Designing a minibinder against a bacterial tetratricopeptide repeat protein

The target is a bacterial tetratricopeptide repeat protein, or possibly one domain of it.

Target sequence: MELNDLVYKKIVKLSEQGDELADNFKHDKAILKYEQALNLLPKPIYNWEAATWLFTALGDVYYLNDKYETSLNYFLEAEKCPDGLDNPFIYVRIGECFYELNNFKQAQDYLIRAYMLDGEEVFSDADPKYLNYIKALI

Starting binder sequence: RRRRRRRRRKRRRRWFKRKFRNIDYALRVLERIRQVLLRLLRLARGGGIDDEEFPSVFEAALELYHRFVRRVRDLRRDDRRRRRRRR

Here is the predicted structure of the unmutated complex.
């Protein structure tokens, strides 16, 4: 199932604008760009690879802003979308969000799955405490 | 800080490129799962993991293992089809 070319190009442009805004710590503006891109997707929104990208980007912006509950919700949405299953970046972020929300059972589950998928590499850009938390199992 | 964010963004984008889903990657995943499963069994024998923690992590590892075994099989089948179509 493929998007209309003009819609796809607009989604990509909005996503790239959101990424640039996020890189410059303009979180609220980045979120608006990603939301604009999501609103262009035909329903059901979960059919689209672009939804996976955009939910992941939204989750990551909220994660970097220490809004772990909102971040978790967006990453769980991304998991439902194409290529979201068994995605080590999505999984490590879900595990980290659960850790910060004190859901340590779910944190362990997702962090070990992220490790099995990508090893230590997927942990390298985050606080070392998350990899240390699962260290006995690896 | 900007360099770390750019590196995070590149890592995120890499996982949406299909080239990282080849057979070699899938085999590395299977090997890491095997190592985790062996460690879980050793910890269970040594009493280093409790009765509730072990089943949850073990089941997660087995589910991922089965999915990646199927992925390797499907990737090998698709590779043979591509070679036949080129001939």
């Amino acid at each position: 199932m493929e998007l209309n070319d003009l819609v796809y190009k607009k989604i990509v442009k909005l996503s790239e604008q959101g990424d640039e805004l996020a890189d410059n710590f303009k979180h609220d503006k980045a979120i608006l760009k990603y939301e604009q891109a999501l609103n262009l997707l035909p329903k059901p929104i979960y059919n689209w690879e672009a939804a996976t990208w955009l939910f992941t980007a939204l989750g990551d912006v909220y994660y970097l802003n220490d809004k772990y509950e909102t971040s978790l919700n967006y990453f769980l949405e991304a998991e439902k979308c194409p290529d979201g299953l068994d995605n080590p970046f999505i999984y490590v972020r879900i595990g980290e969000c659960f850790y910060e929300l004190n859901n340590f059972k779910q944190a362990q589950d997702y962090l070990i799955r992220a490790y099995m998928l990508d090893g230590e590499e997927v942990f390298s850009d985050a606080d070392p405490k998350y990899l240390n938390y699962i260290k006995a199992l690896i | 800080r900007r360099r770390r964010r750019r590196r995070r963004r590149k890592r995120r984008r890499r996982w949406f490129k299909r080239k990282f889903r080849n057979i070699d990657y899938a085999l590395r995943v299977l090997e890491r799962i095997r190592q985790v499963l062996l460690r879980l069994l050793r910890l269970a024998r040594g009493g280093g993991i409790d009765d509730e923690e072990f089943p949850s992590v073990f089941e997660a590892a087995l589910e991922l293992y089965h999915r990646f075994v199927r992925r390797v099989r499907d990737l090998r089948r698709d590779d043979r089809r591509r070679r036949r179509r080129r001939r």

All structures and rankings here are computed predictions, and no change in binding has been measured in the lab.

Mutant 1. The binder mutations Y25F and R32Q, both in helix 2, rank lower than the starting design, which remains the baseline. Y25 hydrogen-bonds to the backbone of target L117, a bond phenylalanine cannot make. R32 lies along target Y115 to G119, hydrogen-bonding to the backbone of Y115, M116 and L117, while the shorter glutamine keeps only the M116 bond. Arginine's reach and multiple donors probably suit this stretch, though the two mutations are not separated.

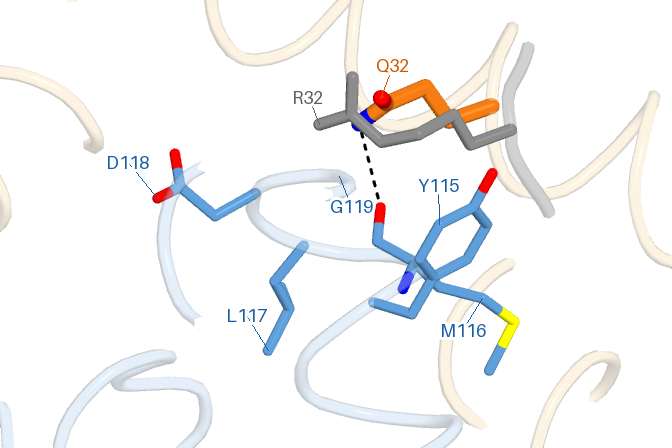
R32Q beside target Y115 to G119, with the old side chain gray, the new one orange and target residues blue. Dashes in these pictures mark polar contacts in a single prediction; the text follows the consensus of the predictions, so the two can differ.

Mutant 2. K10Q and W15Y in helix 1, with I33V in helix 2, rank higher, and all three enter the baseline. W15 rests against target P88 and D118. Tyrosine keeps those contacts, adds F89 and V122, and hydrogen-bonds to D118 and, through its backbone, to N87. A ring with a polar tip seems well matched to this partly oily, partly acidic site. Binder position 10 makes no lasting contact and position 33 touches target M116 either way, so W15Y is the likeliest, though unproven, contributor.

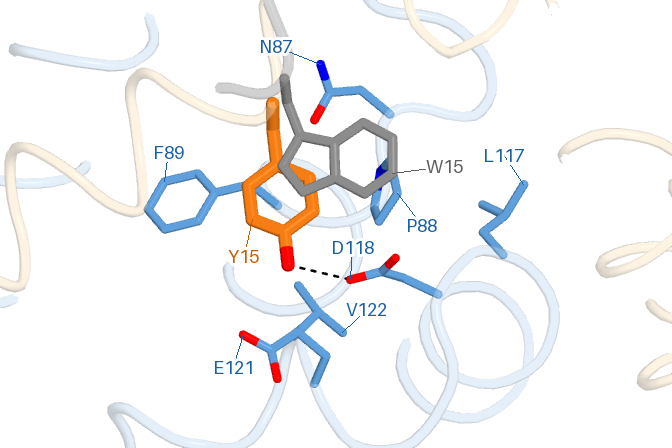
W15Y among target N87, P88, F89, D118 and V122.

Mutant 3. Adding R13D in helix 1 and V57L in helix 3 ranks higher, making this the new baseline. R13 forms a salt bridge with target D19, whereas aspartate puts like charges together, although binder R9 now bridges to D19 instead. Leucine at 57 keeps valine's contacts with target Q108 and L137 but loses I112. Binder F16 also gains target N87. These mixed changes do not clearly explain the gain.

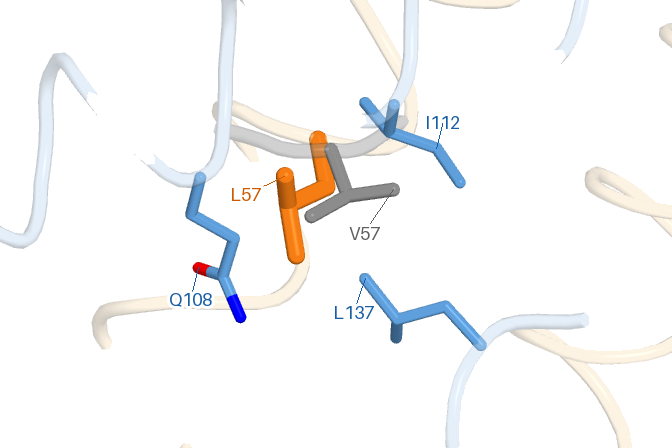
V57L near target Q108, I112 and L137.

Mutant 4. R5M in helix 1, V36N in helix 2 and I49N in a loop rank lower, so the baseline stands. Methionine preserves R5's contacts with target F25 and L64 but not its hydrogen bonds to H27 and the A22 backbone. V36 sits against target I112, Y115 and M116, and the polar asparagine retains only M116, plausibly a poor match for a hydrophobic patch. I49 only grazes the target to begin with.

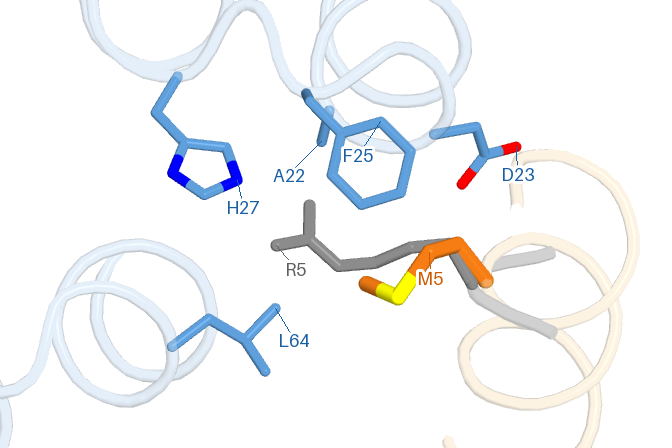
R5M with target A22, D23, F25, H27 and L64.

Mutant 5. With R1A at the N-terminus and Y25L and L43M in helix 2, the ranking is essentially unchanged, and none is kept. Alanine still touches target F25, and methionine settles against target L137, which L43 only brushes. Leucine at binder position 25 loses the bond to target L117. That bond therefore looks dispensable, which points toward R32Q as the trouble in mutant 1.

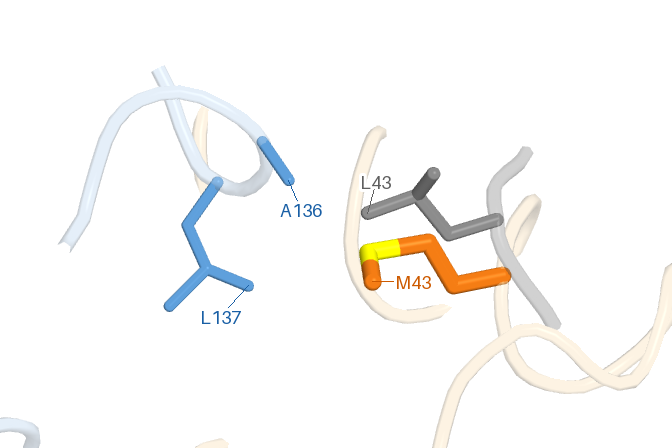
L43M next to target A136 and L137.

Mutant 6. R6N in helix 1 and L57F in helix 3 rank lower and are dropped. Binder position 6 hardly meets target D23 in either form. The phenylalanine adds target D109 and I112 to leucine's Q108 and L137, but across the interface binder R12 loses its salt bridge to target D60, and F16 loses N87. The bulky ring may disturb how the binder sits, so more local contact need not help.

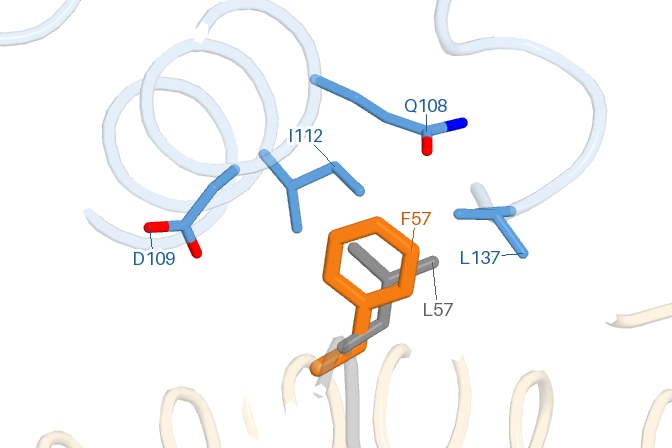
L57F against target Q108, D109, I112 and L137.

Mutant 7. F16Y in helix 1, together with V29A and R32S in helix 2, ranks far lower, leaving the baseline in place. F16 nestles among target T52, W53, T56, N87 and I90, while tyrosine holds only W53 and T56, perhaps because its hydroxyl fits poorly. Alanine largely gives up V29's contact with target L117. Serine keeps just the M116 backbone bond from R32's network. Each mutation removes contacts, so the blame cannot be assigned to one.

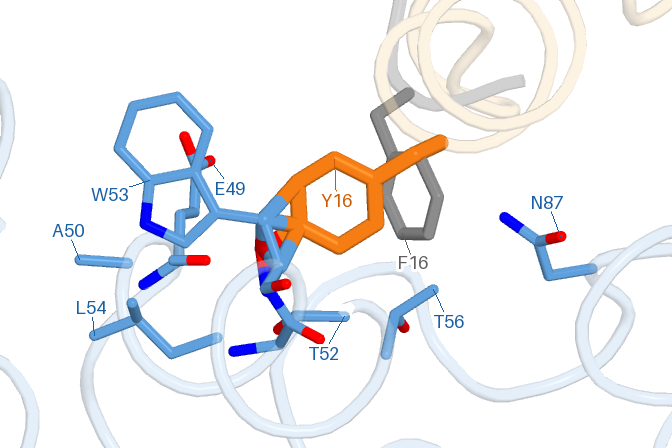
F16Y near target T52, W53, T56 and N87.

Mutant 8. The combination of R11A, V29M and R71H, one in each helix, ranks far lower and is discarded. Alanine removes R11's salt bridge to target D125, and the shorter, mostly neutral histidine loses R71's bridge to target D86. Methionine touches target L117 as valine does. Binder R12 and R21 also lose their bridges to target D60 and D83, so the drop may reflect an accumulated loss of charge pairing.

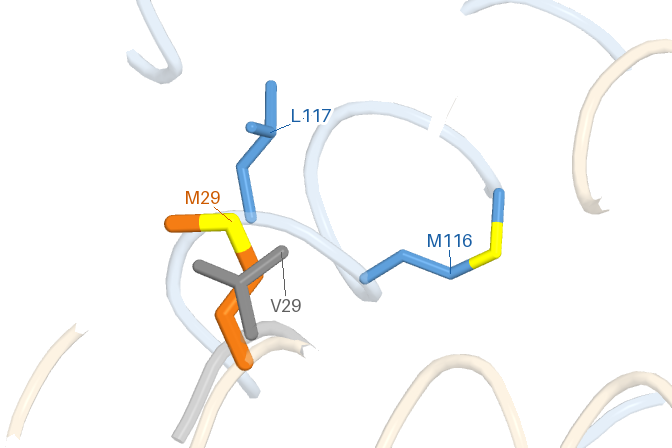
V29M beside target M116 and L117.

Mutant 9. R2F in helix 1 and L64I in helix 3 rank about level with the baseline, which is retained. Phenylalanine trades R2's salt bridge to target E20 and hydrogen bond to N24 for contact with N24 and F25. Isoleucine stays on target L117 while exchanging M116 for R113. Both binder positions appear to have some latitude, unless opposing effects cancel.

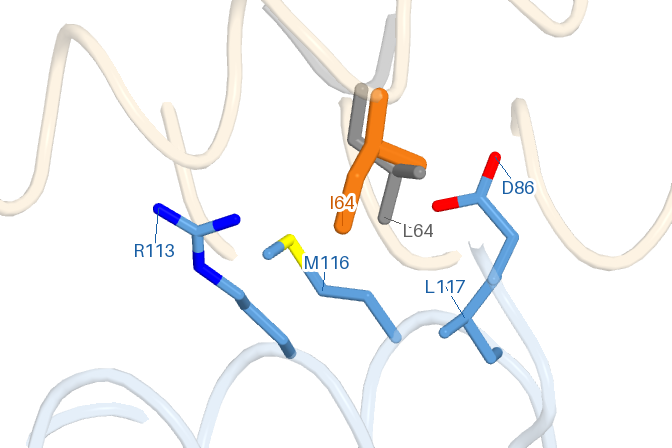
L64I near target R113, M116 and L117.

Mutant 10. Enlarging two side chains, with V36L in helix 2 and A61F in helix 3, ranks lower, and neither is adopted. Leucine leaves target I112 and reaches I138, while phenylalanine adds I112 to alanine's M116 contact. Meanwhile binder R32 loses its bonds to the target Y115 and L117 backbone. Extra bulk around target M116 may push helix 2 out of position.

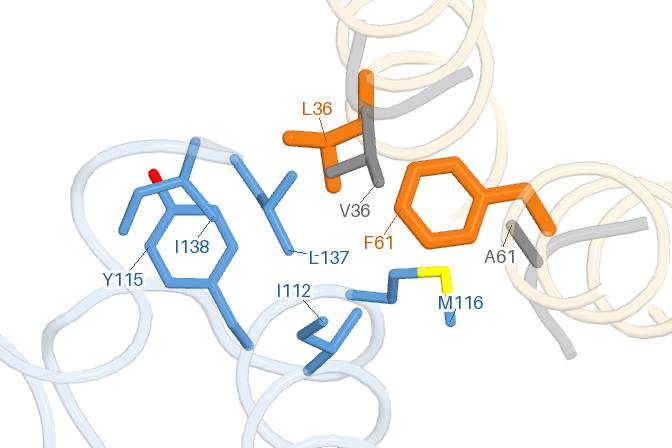
V36L and A61F around target I112, Y115, M116 and I138.

Mutant 11. Pairing R11A in helix 1 with L57F in helix 3 ranks lower, so the baseline holds. The salt bridge to target D125 disappears again. This time the phenylalanine contacts only target Q108, losing L137, so its wider footprint in mutant 6 is not dependable. Each mutation has now appeared in two lower-ranking mutants, but never alone.

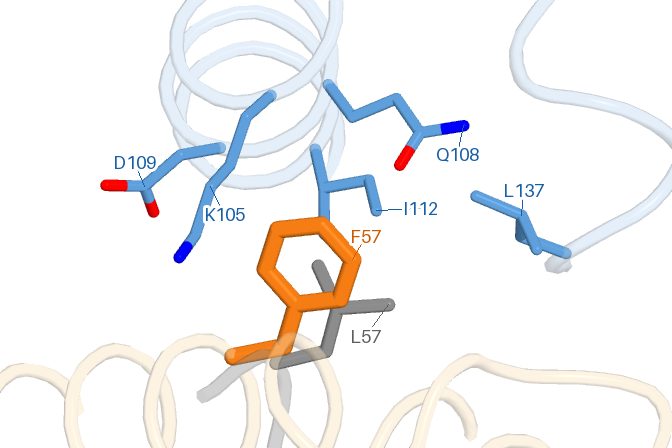
L57F near target Q108, I112 and L137.

Mutant 12. R2M and R6Y in helix 1, plus R32Q in helix 2, rank lower and are set aside. Neither new helix 1 residue holds a steady contact, and binder R5 loses its hydrogen bonds to target A22 and H27. Glutamine at 32 merely touches target M116, with no backbone bonds left. Together with mutants 1 and 7, this suggests that arginine at 32 is hard to replace.

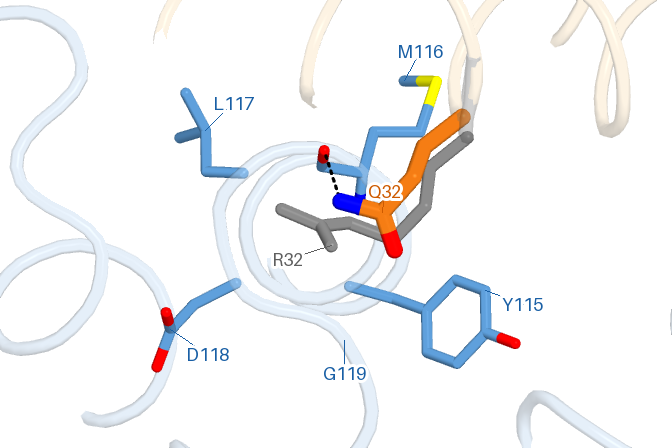
R32Q alongside target Y115 to G119.

Mutant 13. A lower ranking follows from R9H in helix 1, F20L in the adjoining loop and F68A in helix 3, and the baseline is unchanged. Histidine replaces R9's salt bridges to target D19 and D23 with a hydrogen bond to D23. Alanine cannot reach target D86 and L117 as F68 does. Binder position 20 has no stable contact either way, so weaker charge pairing and the missing ring are the likelier causes.

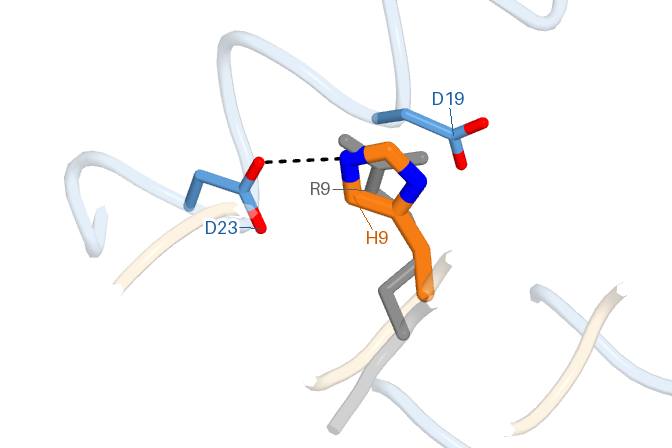
R9H facing target D19 and D23.

Mutant 14. Y15F in helix 1 and A61L in helix 3 rank far lower, and neither carries forward. Phenylalanine keeps tyrosine's contacts except the hydrogen bond to target D118, which needs the hydroxyl. Leucine adds target I112, but binder R32 loses its bond to L117, as it does when position 61 grows in mutant 10. The missing hydroxyl, crowding at 61, or both could be responsible.

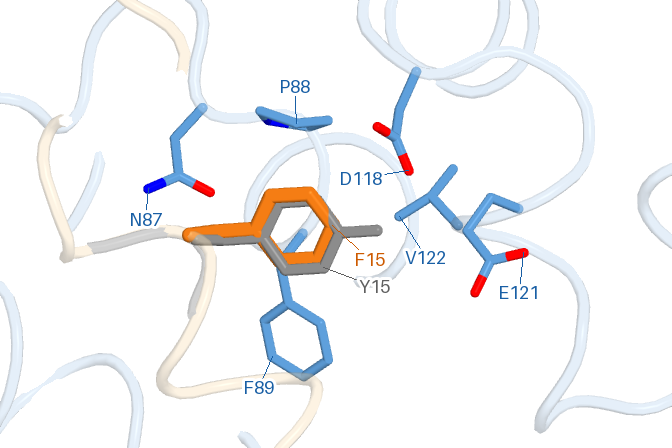
Y15F among target N87, P88, F89, D118 and V122.

Mutant 15. R11Q in helix 1 and Y25R in helix 2 leave the ranking about where it is, and the baseline stays. Glutamine gives up the salt bridge to target D125, and arginine at 25 drops the L117 bond and only skims D118. Binder R6 gains bridges to target E20 and D23, which may compensate. The R11 bridge thus seems nonessential, and its loss alone is unlikely to explain mutants 8 and 11.

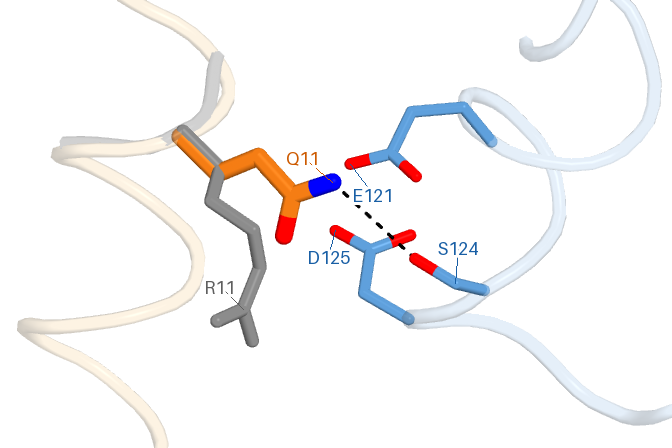
R11Q near target E121, S124 and D125.

Mutant 16. R6K in helix 1 with R39L in helix 2 ranks lower and is not kept. Lysine, like R6, scarcely touches target D23. R39 leans on target L137 and hydrogen-bonds to the A136 backbone, whereas leucine has no side-chain donor and shifts to I138. That makes R39L the more probable cause.

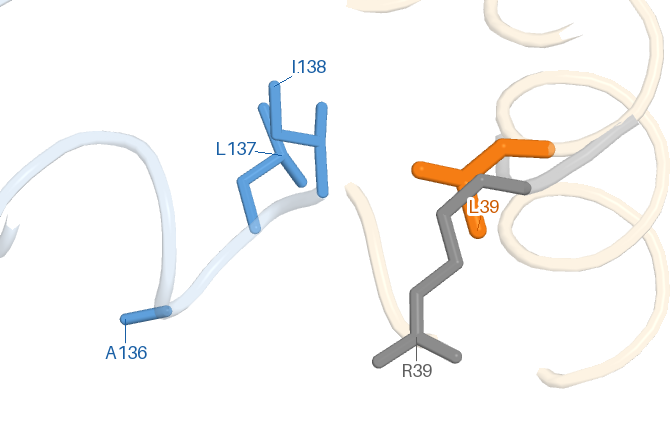
R39L by target A136, L137 and I138.

Mutant 17. R5E and R11P in helix 1, along with R39Y in helix 2, rank lower and do not replace the baseline. The pose shifts, and glutamate loses R5's hold on target A22, D23, F25, H27 and L64, perhaps repelled by the acidic surroundings. Proline still touches target D125 but has no charge and tends to disrupt helices. Tyrosine contacts target L137 and I138 without the A136 bond.

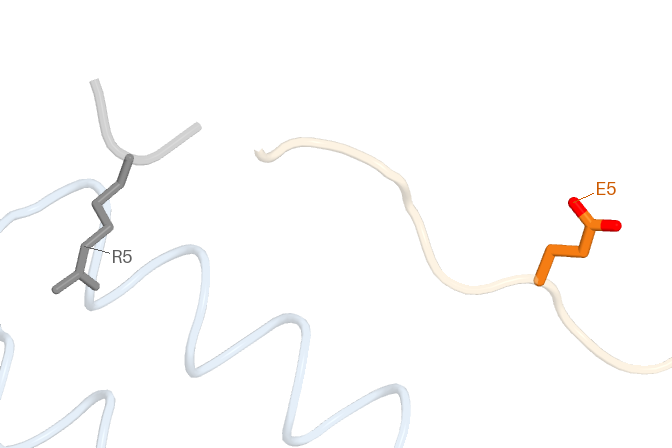
R5E, with the old binder laid onto the new pose and no target residue close enough to draw.

Mutant 18. R12H in helix 1 and E53G in helix 3 rank lower and are left out. R12 forms salt bridges with target D19 and D60 while lying across T56, A57 and F89. Histidine loses all of these and turns to target W53. E53 has only a glancing contact with target Q108, so R12H is the stronger suspect, although glycine can also loosen a helix.

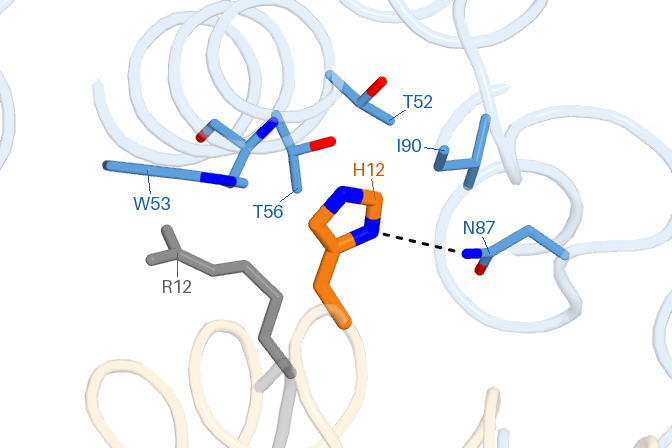
R12H near target T52, W53 and T56, with the old binder laid onto the new pose.

The best design overall is mutant 3, carrying K10Q, R13D, W15Y, I33V and V57L. It ranks higher than the start, and its interface is predicted with confidence.

Final binder sequence: RRRRRRRRRQRRDRYFKRKFRNIDYALRVLERVRQVLLRLLRLARGGGIDDEEFPSLFEAALELYHRFVRRVRDLRRDDRRRRRRRR

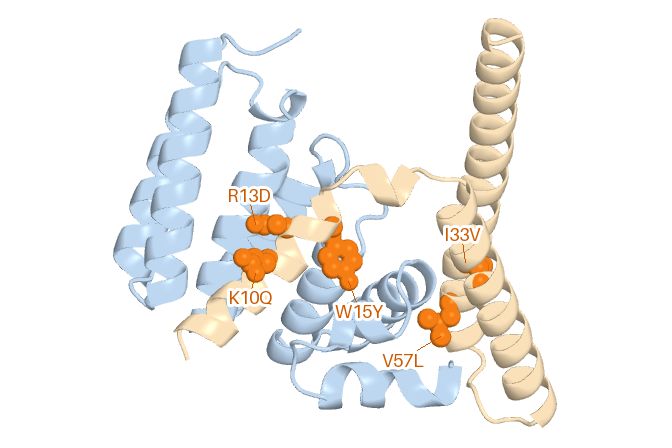
The whole final complex, with the target pale blue, the binder pale orange and side chains that differ from the start as orange spheres.

Since mutations always come in groups, the preferences of single positions are inferences. On binder helix 1, the predictions favor long, positive side chains facing the target's acidic surface: R5 near A22 and H27, R9 at D19 and D23, and R12 between D19 and D60. They also favor tyrosine at 15, hydrogen-bonded to target D118, and phenylalanine at 16 beside target W53.

On helices 2 and 3, the predictions favor R32 and R39 for bonding to the target backbone, and compact hydrophobic residues (V29, V33, V36, L57 and A61) over the target patch spanning I112, M116, L117 and L137. Binder F68 and R71 appear worth keeping near target D86, while positions 1, 2, 25, 43 and 64 accept some substitutions, as does 11 with glutamine. The changes to avoid, on these predictions, are shortening the key arginines, removing the hydroxyl at 15, making 36 polar, adding bulk at 36, 57 or 61, and placing an acid at 5 or a proline at 11.